# Reading a nanobody interface on a universal stress protein

The target is a universal stress protein from Haloferacales, an order of salt-loving archaea, and the sequence here may cover just one domain of it.

Target sequence: MSYSILIPVDWSPKSRAAIDHVGAHFPDAAITLLYVINPQIEYSRSLSYPGYTTDAEFKSEADKAERVLEMAFERATDAGFTAIAETVKGLPSKEIVQFAENNDIDHIVMGSHGREGLSRFLLGSTAEEVLRRSPAPVTVVR

The binder is a 114-residue nanobody, whose binding loops are called CDR1, CDR2 and CDR3.

Starting design: QVQLVETGGGLVQPGGSLRLSCTASGFTLENKMITWYRQAPGKQRELVAVIYRDGDKTNYTDSVRGRFTISRDNTKNMVYLQMNSLKPEDTAVYYCNVFYLGSWGQGTQVTVSS

This is the structural model for those sequences.
């Protein structure tokens, strides 16, 4: 069995950086791209605010998941590897950890934070939770 | 209820051909990216072919390029994988997938053996 890597993805530049990192450093790994459909975001769609938000750009959460994974899949192909794409529903950090445990993932590679460009020294809440709870090594890409 | 069902597998001699079908119910395949993956015993699932949203763009893993063709028939809500010049290493369970679906079907077994 090949070394298995989980790459949690969203619509952010940091997700794309995580994909590029895997392509550069783990060319023979078995890659899973994971999108987490967050029920809280579904509830908040009518409460969306202006700015760069993926909710305002998509017809539904299903459309968003499909589009994010399609872009991630194409990015992985450009980086020289192919991947399996998966979706789960729930809280992002919880579902990422649970997916890694249930699928015997060897390594999680993820972006440091979502759409918001926080300080390069700050982790987003999802990355922080995953680091704390992960059953496997985690690489956070800045 | 939404699902994808794979059919068309079977036993075939090396050099033979099969056509796999992927049928969607509960949703349409038009304007969706559809993938075929395969899994041989004891191996991880691997990409075989993809047909992109625009319907004219396709891609294939190197080991099947020139032998396999993915296509879509929107009037029948189906995607096909035409497999020609089959080799023993093509033996696997074949799955079609839409990234949004979040689950895998049962797949269809292809066995290439003399």
């Amino acid at each position: 069995m090949s070394y298995s890597i989980l790459i949690p993805v969203d619509w952010s530049p940091k997700s794309r950086a995580a994909i590029d990192h895997v392509g550069a450093h783990f060319p023979d790994a078995a890659i899973t791209l994971l999108y987490v459909i967050n029920p809280q975001i579904e509830y908040s769609r009518s409460l969306s605010y202006p700015g760069y938000t993926t909710d305002a750009e998509f017809k539904s959460e299903a459309d968003k998941a499909e589009r994010v994974l399609e872009m991630a899949f194409e990015r992985a192909t450009d980086a020289g590897f192919t991947a399996i794409a998966e979706t789960v529903k729930g809280l992002p950090s919880k579902e990422i950890v649970q997916f890694a445990e249930n699928n015997d993932i060897d390594h999680i590679v993820m972006g440091s934070h979502g759409r918001e460009g926080l300080s390069r020294f700050l982790l987003g809440s999802t990355a922080e939770e995953v680091l704390r709870r992960s059953p496997a090594p985690v690489t956070v890409v800045r | 209820q939404v699902q994808l069902v794979e059919t068309g597998g079977g036993l075939v001699q090396p050099g033979g051909s099969l056509r796999l079908s992927c049928t969607a119910s509960g949703f349409t395949l038009e304007n969706k990216m559809i993938t075929w993956y395969r899994q041989a015993p004891g191996k991880q699932r691997e990409l075989v072919a993809v047909i992109y949203r625009d319907g004219d763009k396709t891609n294939y893993t190197d080991s099947v390029r020139g032998r396999f063709t993915i296509s879509r028939d929107n009037t029948k809500n189906m995607v096909y994988l035409q497999m020609n010049s089959l080799k023993p290493e093509d033996t696997a369970v074949y799955y079609c997938n839409v990234f949004y679906l979040g689950s895998w079907g049962q797949g269809t077994q292809v066995t290439v053996s003399s």

The site spans a target helix, from A62 to T77, and a neighboring strand, from I84 to K89. The helix presents the acidic E66, E70 and E74 alongside the hydrophobic L69 and F73. Residues are numbered sequentially along each chain, not by an antibody scheme.

Every structure and every effect on binding here is computed, not measured. Each design is built on, and compared with, the best one so far, which we call the template.

## R53I

Q: Binder R53, in CDR2, forms salt bridges with target E66 and E70, but also lies near the like-charged target R67. Only predicted gains in binding make the cut. Does R53I qualify?

A: It doesn't; predicted binding goes down, and the template stays. I53 packs against target E70 and hydrogen-bonds to it through the backbone, but an uncharged side chain cannot form salt bridges. Their loss probably outweighs any relief from repulsion by R67.

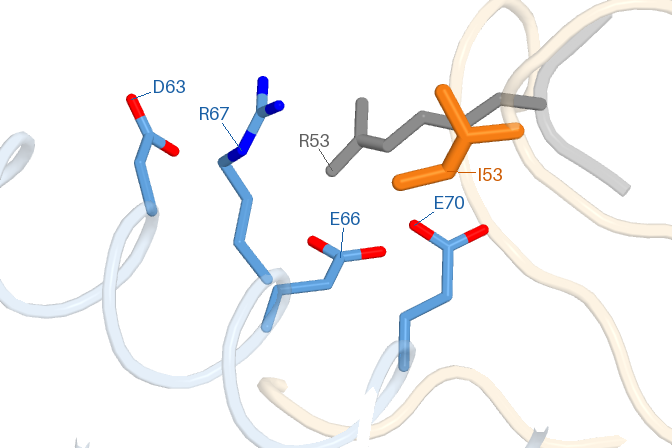
R53I near target D63, E66, R67 and E70, with the old side chain gray, the new one orange and target residues blue. Each close-up shows one of several predicted models, with close polar atoms joined by dashes; only those that persist from model to model count as bonds in the text.

## N97S+L101P

Q: In CDR3, binder N97 only grazes target A85, and L101 only grazes target T87. What's the verdict on N97S+L101P?

A: Indifferent: no real change is predicted, so neither is kept. Neither new residue holds a steady target contact. Binder Y100 gains packing on target I37 and A65, while binder R53 loses its salt bridge to E66. These shifts may offset each other.

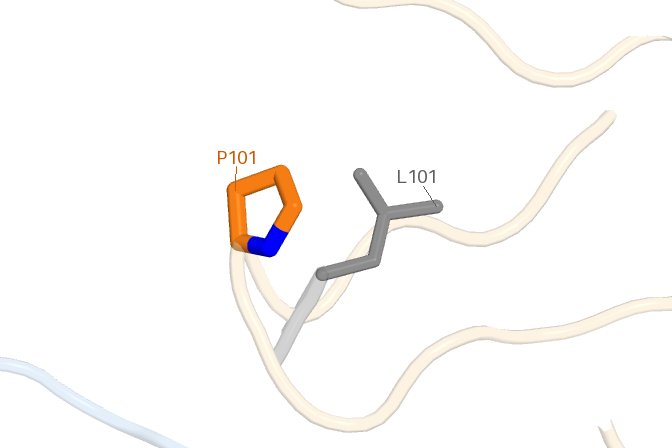
L101P, with no target residue close enough to draw.

## Y52F+R53Y

Q: In CDR2, binder Y52 packs against target E74, and R53 pairs with target E66 and E70. Where does Y52F+R53Y belong: stronger binder, weaker binder or no change?

A: A far weaker binder, by prediction, and we discard it. The model cannot place the nanobody with confidence, so there are no new contacts to interpret. Losing arginine's charge is a plausible cause, but the missing Y52 hydroxyl or the new ring could also matter.

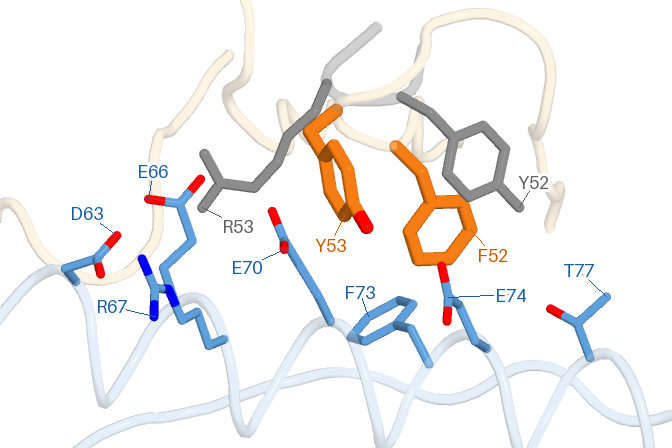
Y52F+R53Y near target D63, E66, R67, E70, F73, E74 and T77.

## Y100W+G102I

Q: In CDR3, binder Y100 rests on target A62 and E66, while G102 hardly reaches target T87. Would Y100W+G102I disrupt binding?

A: No, it enhances predicted binding and becomes the template. W100 lays a larger ring against the same target residues, and I102 packs on T87, where glycine had no side chain to offer. Both plausibly bury more surface, though we cannot divide the credit between them.

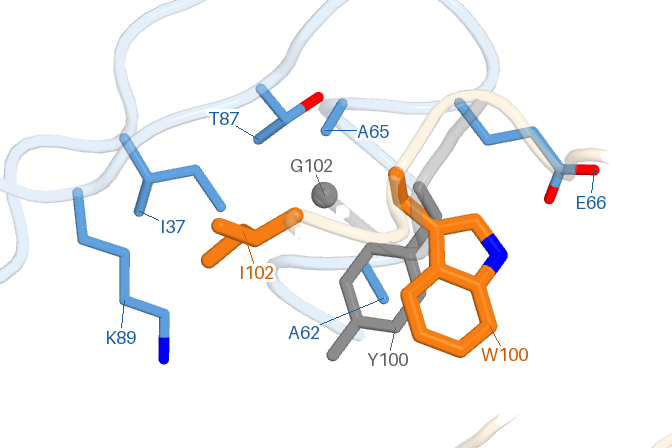
Y100W+G102I near target I37, A62, A65, E66, T87 and K89.

## Y52R

Q: Binder Y52, in CDR2, leans on the acidic target E74. Does Y52R qualify as an improvement?

A: It doesn't; predicted binding is flat, so tyrosine stays. R52 keeps the packing and adds a salt bridge to E74, while binder M33 loses contact with target F73. An exposed salt bridge often earns little, because both charges already interact well with water, and the lost packing may cancel what it does earn.

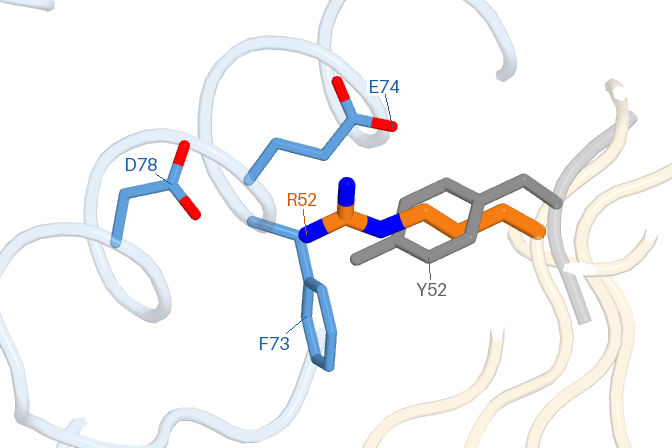
Y52R near target F73, E74 and D78.

## K32H

Q: Binder K32, in CDR1, makes only glancing contact with target E66. What's the verdict on K32H?

A: Favorable: stronger binding is predicted, and H32 joins the template. Histidine packs against E66 and hydrogen-bonds to it, while binder R45, in the framework, gains a salt bridge to target E86. A compact ring may hold its donor in place better than flexible lysine does, so positive charge alone seems not to be enough here.

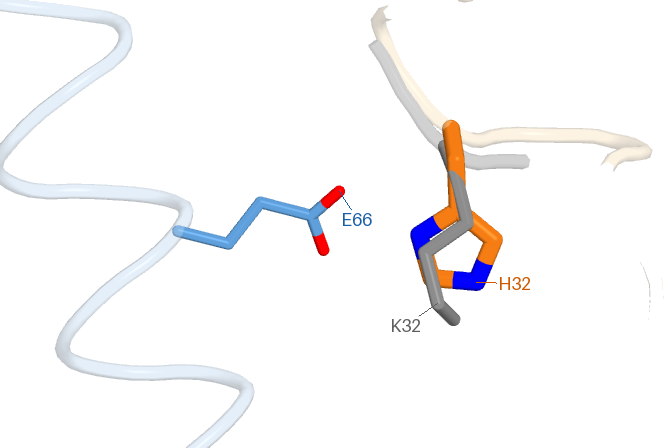
K32H beside target E66.

## M33T

Q: Binder M33, in CDR1, packs against target E70 and F73. Which bin takes M33T: stronger, weaker or unchanged?

A: Stronger, the model predicts, so we carry T33 forward. It packs on and hydrogen-bonds to target E70, and makes a backbone hydrogen bond with E66. Binder T35 and Y52 now pack on F73, and R53 on E66. The short, polar side chain probably suits the glutamate while letting its neighbors settle closer to the helix.

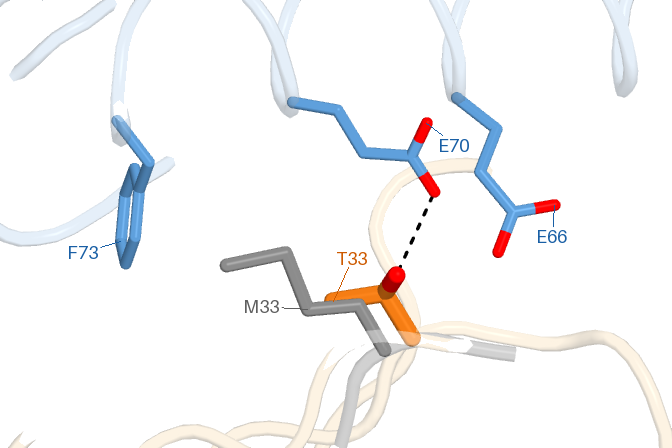
M33T near target E66, E70 and F73.

## L101K

Q: Binder L101, in CDR3, just brushes target T87. Would L101K disrupt binding?

A: No, predicted binding looks undisturbed, and the template keeps leucine. K101 also just brushes T87, and elsewhere binder R53 lies close to the like-charged target R67. The new charge finds no partner, which likely explains why it earns nothing even on an acidic target.

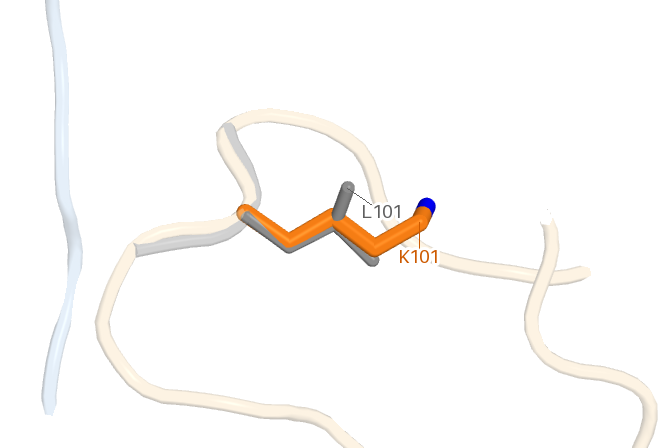
L101K, with no target residue within drawing range.

## N31Y

Q: Binder N31, in CDR1, is barely in contact with target E66. Does N31Y make the cut?

A: It doesn't; computed binding holds level, and N31 remains. Tyrosine comes no closer to engaging E66 than asparagine does. This position appears to lie at the rim of the interface, where a larger ring has little to cover.

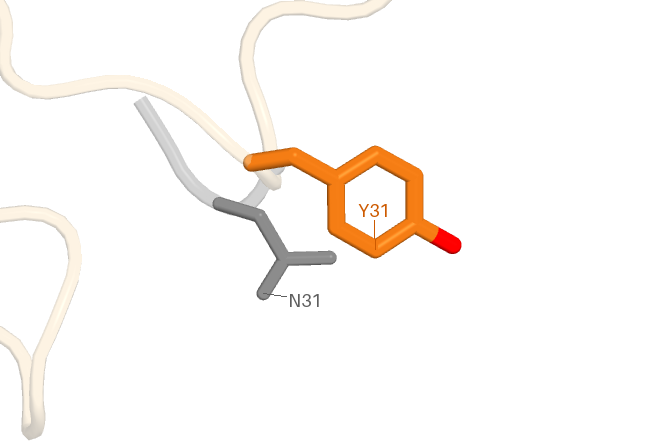
N31Y, with no target residue near enough to show.

## V50F

Q: Binder V50, in CDR2, packs against the ring of target F73. What's the verdict on V50F?

A: Unfavorable: weaker binding is predicted, so valine stays. F50 still meets F73, but its neighbors shift. Binder Y52 leaves F73 and gains a hydrogen bond to target E74, R53 loses packing on E70 and sits near R67, and binder K57 loses a salt bridge to E74. The larger ring probably crowds a space that is already well filled.

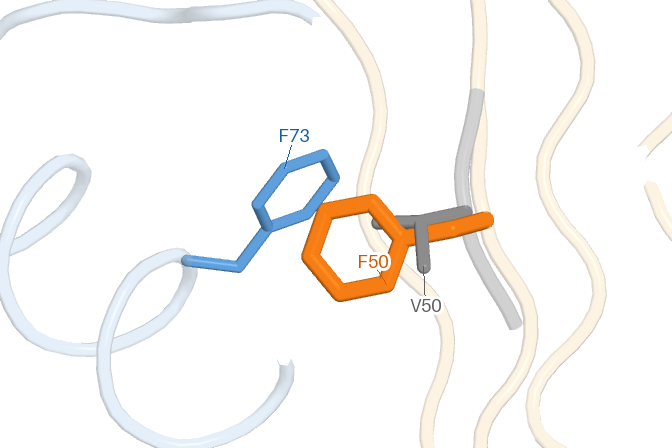
V50F beside target F73.

## H32G+F99L

Q: Binder H32, in CDR1, hydrogen-bonds to and packs on target E66. F99, in CDR3, lies across target E66, L69, E70, F73 and A85, with a backbone hydrogen bond to T87. Is H32G+F99L stronger, weaker or unchanged?

A: Weaker in the prediction, and the template stands. G32 scarcely touches E66, and binder R53 loses its salt bridge to that residue. L99 keeps the other contacts of phenylalanine but falls short of A85. Either the looser hold on E66 or the shorter reach could be responsible.

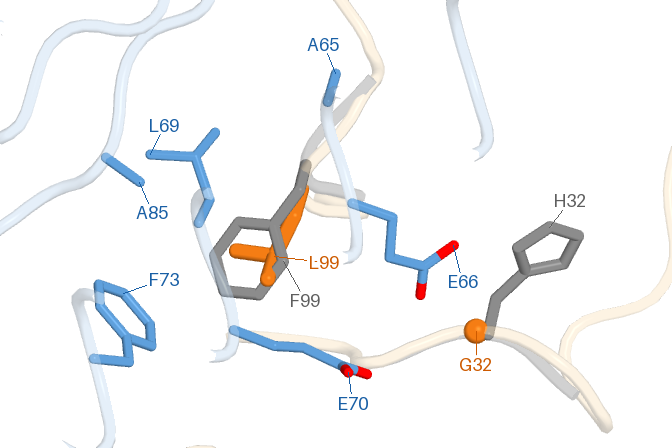
H32G+F99L near target A65, E66, L69, E70, F73 and A85.

## T35M

Q: Binder T35, at the end of CDR1, packs on target F73. Would T35M disrupt binding?

A: No, binding is expected to stay about the same, and we keep T35. M35 packs on F73 too, but binder V50 and Y52 lose their contact with it. The longer side chain seems to displace existing packing instead of adding to it.

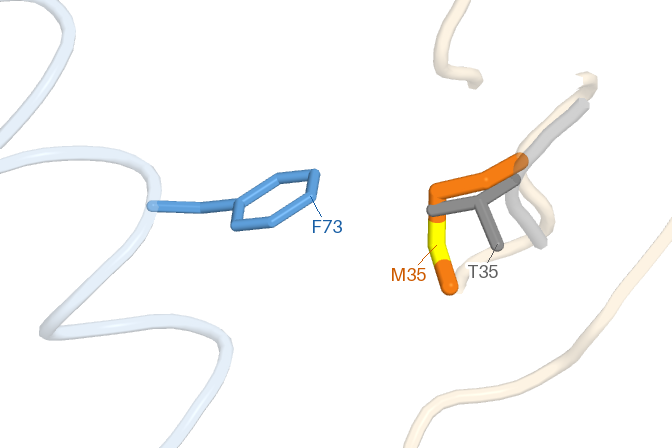
T35M beside target F73.

## R53M+L101P

Q: Binder R53, in CDR2, packs on and pairs with target E66 and E70, while L101, in CDR3, skims target T87. Does R53M+L101P qualify as a gain?

A: It doesn't; predicted binding falls sharply, and both are dropped. M53 retains only packing on E70, and P101 skims A62 and T87. Binder W100 loses contact with E66, I102 leaves T87, and Q44 loses a hydrogen bond to the backbone of target S2. The missing salt bridges fit the earlier results at position 53. Proline was tolerated in an earlier pair, but it may distort this newer CDR3, so both are suspects.

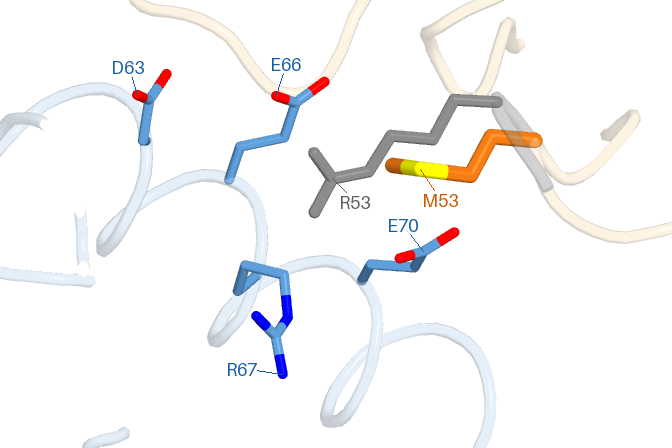
R53M near target D63, E66, R67 and E70.

## T35W+W100M

Q: Binder T35, in CDR1, touches target F73, and W100, in CDR3, covers target A62 and E66. What's the verdict on T35W+W100M?

A: Very unfavorable: much weaker binding is predicted, and the template is unchanged. No reliable binding arrangement emerges, so contacts cannot explain the result. Tryptophan may be too bulky at position 35, methionine may cover too little at position 100, or both.

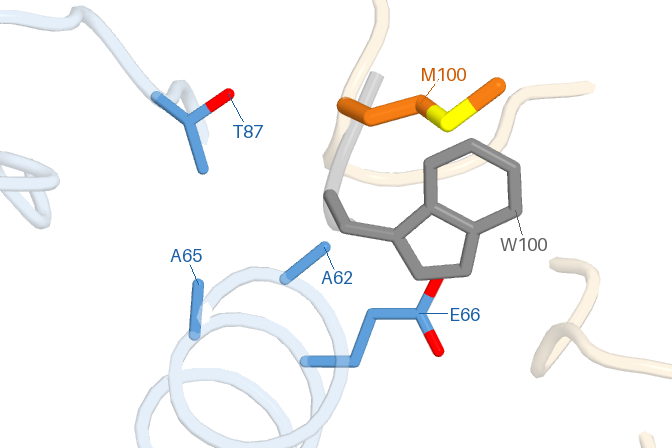
W100M near target A62, A65, E66 and T87.

## W100M

Q: Binder W100, in CDR3, packs against target A62 and E66. Into which bin does W100M go on its own?

A: The weaker bin, by prediction, so tryptophan stays. M100 touches A62 but not E66, suggesting that a broad ring spans this patch better than a thin chain. The drop is smaller than with T35W+W100M, which implies that T35W adds damage of its own in that pair.

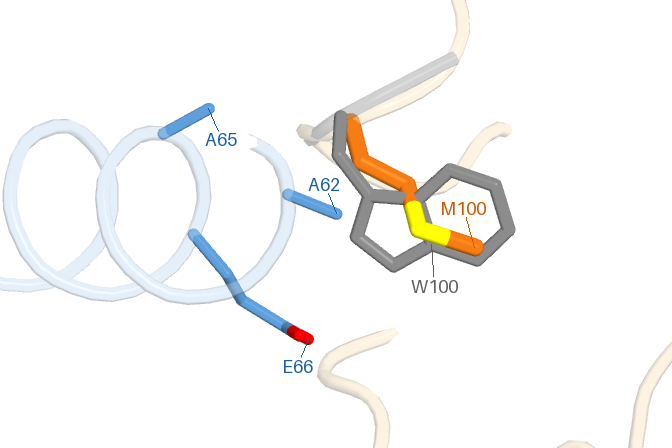
W100M near target A62, A65 and E66.

## Y52P+F99L

Q: Binder Y52, in CDR2, packs on target E70, F73 and E74, and F99, in CDR3, stretches from the target helix to A85. Would Y52P+F99L disrupt binding?

A: Yes, predicted binding is weakened, and neither is kept. P52 has no lasting target contact, and L99 again misses A85. Binder L47 and V50 come away from F73, and K57 loses its salt bridge to E74. Proline may reshape CDR2, but F99L never appears alone, so its share is unknown.

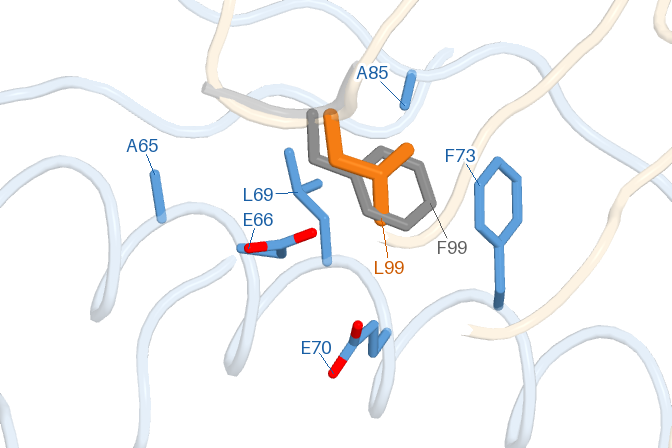
F99L near target A65, E66, L69, E70, F73 and A85.

## The resulting design

The best design is K32H+M33T+Y100W+G102I. It is predicted to bind far better than the start, and its interface is modelled with confidence.

Final sequence: QVQLVETGGGLVQPGGSLRLSCTASGFTLENHTITWYRQAPGKQRELVAVIYRDGDKTNYTDSVRGRFTISRDNTKNMVYLQMNSLKPEDTAVYYCNVFWLISWGQGTQVTVSS

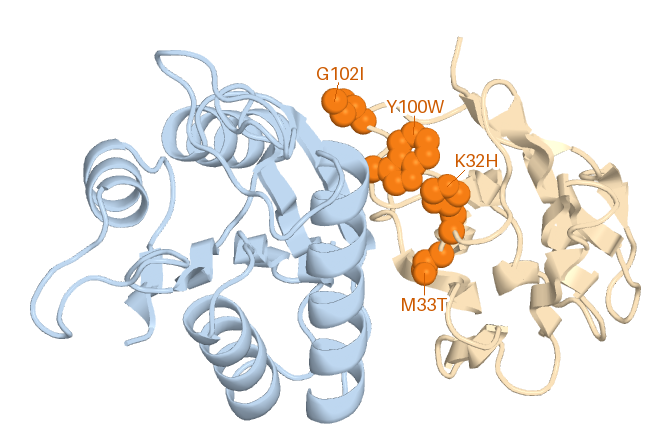
The whole final complex, with the target pale blue, the binder pale orange and side chains that differ from the start as orange spheres.

## What this target wants

At target E66 and E70, the predictions favor well-placed polar partners: histidine at binder position 32, the short threonine at 33 and arginine at 53. Every design that replaces R53 fares worse.

Around target F73, they favor a snug fit from binder T35, V50, Y52 and F99, supported by framework Y37 and L47. In CDR3, they favor a broad ring at 100 over target A62 and E66, together with isoleucine at 102 against T87. Binder Y37, R45 and W104 hold the target strand in the model, though no design tests them.

The predictions argue against large rings at binder positions 35 and 50, and against the pairs that trim F99 along with H32 or Y52. They show no reward for extra charge at 52 or 101, or for extra bulk at 31.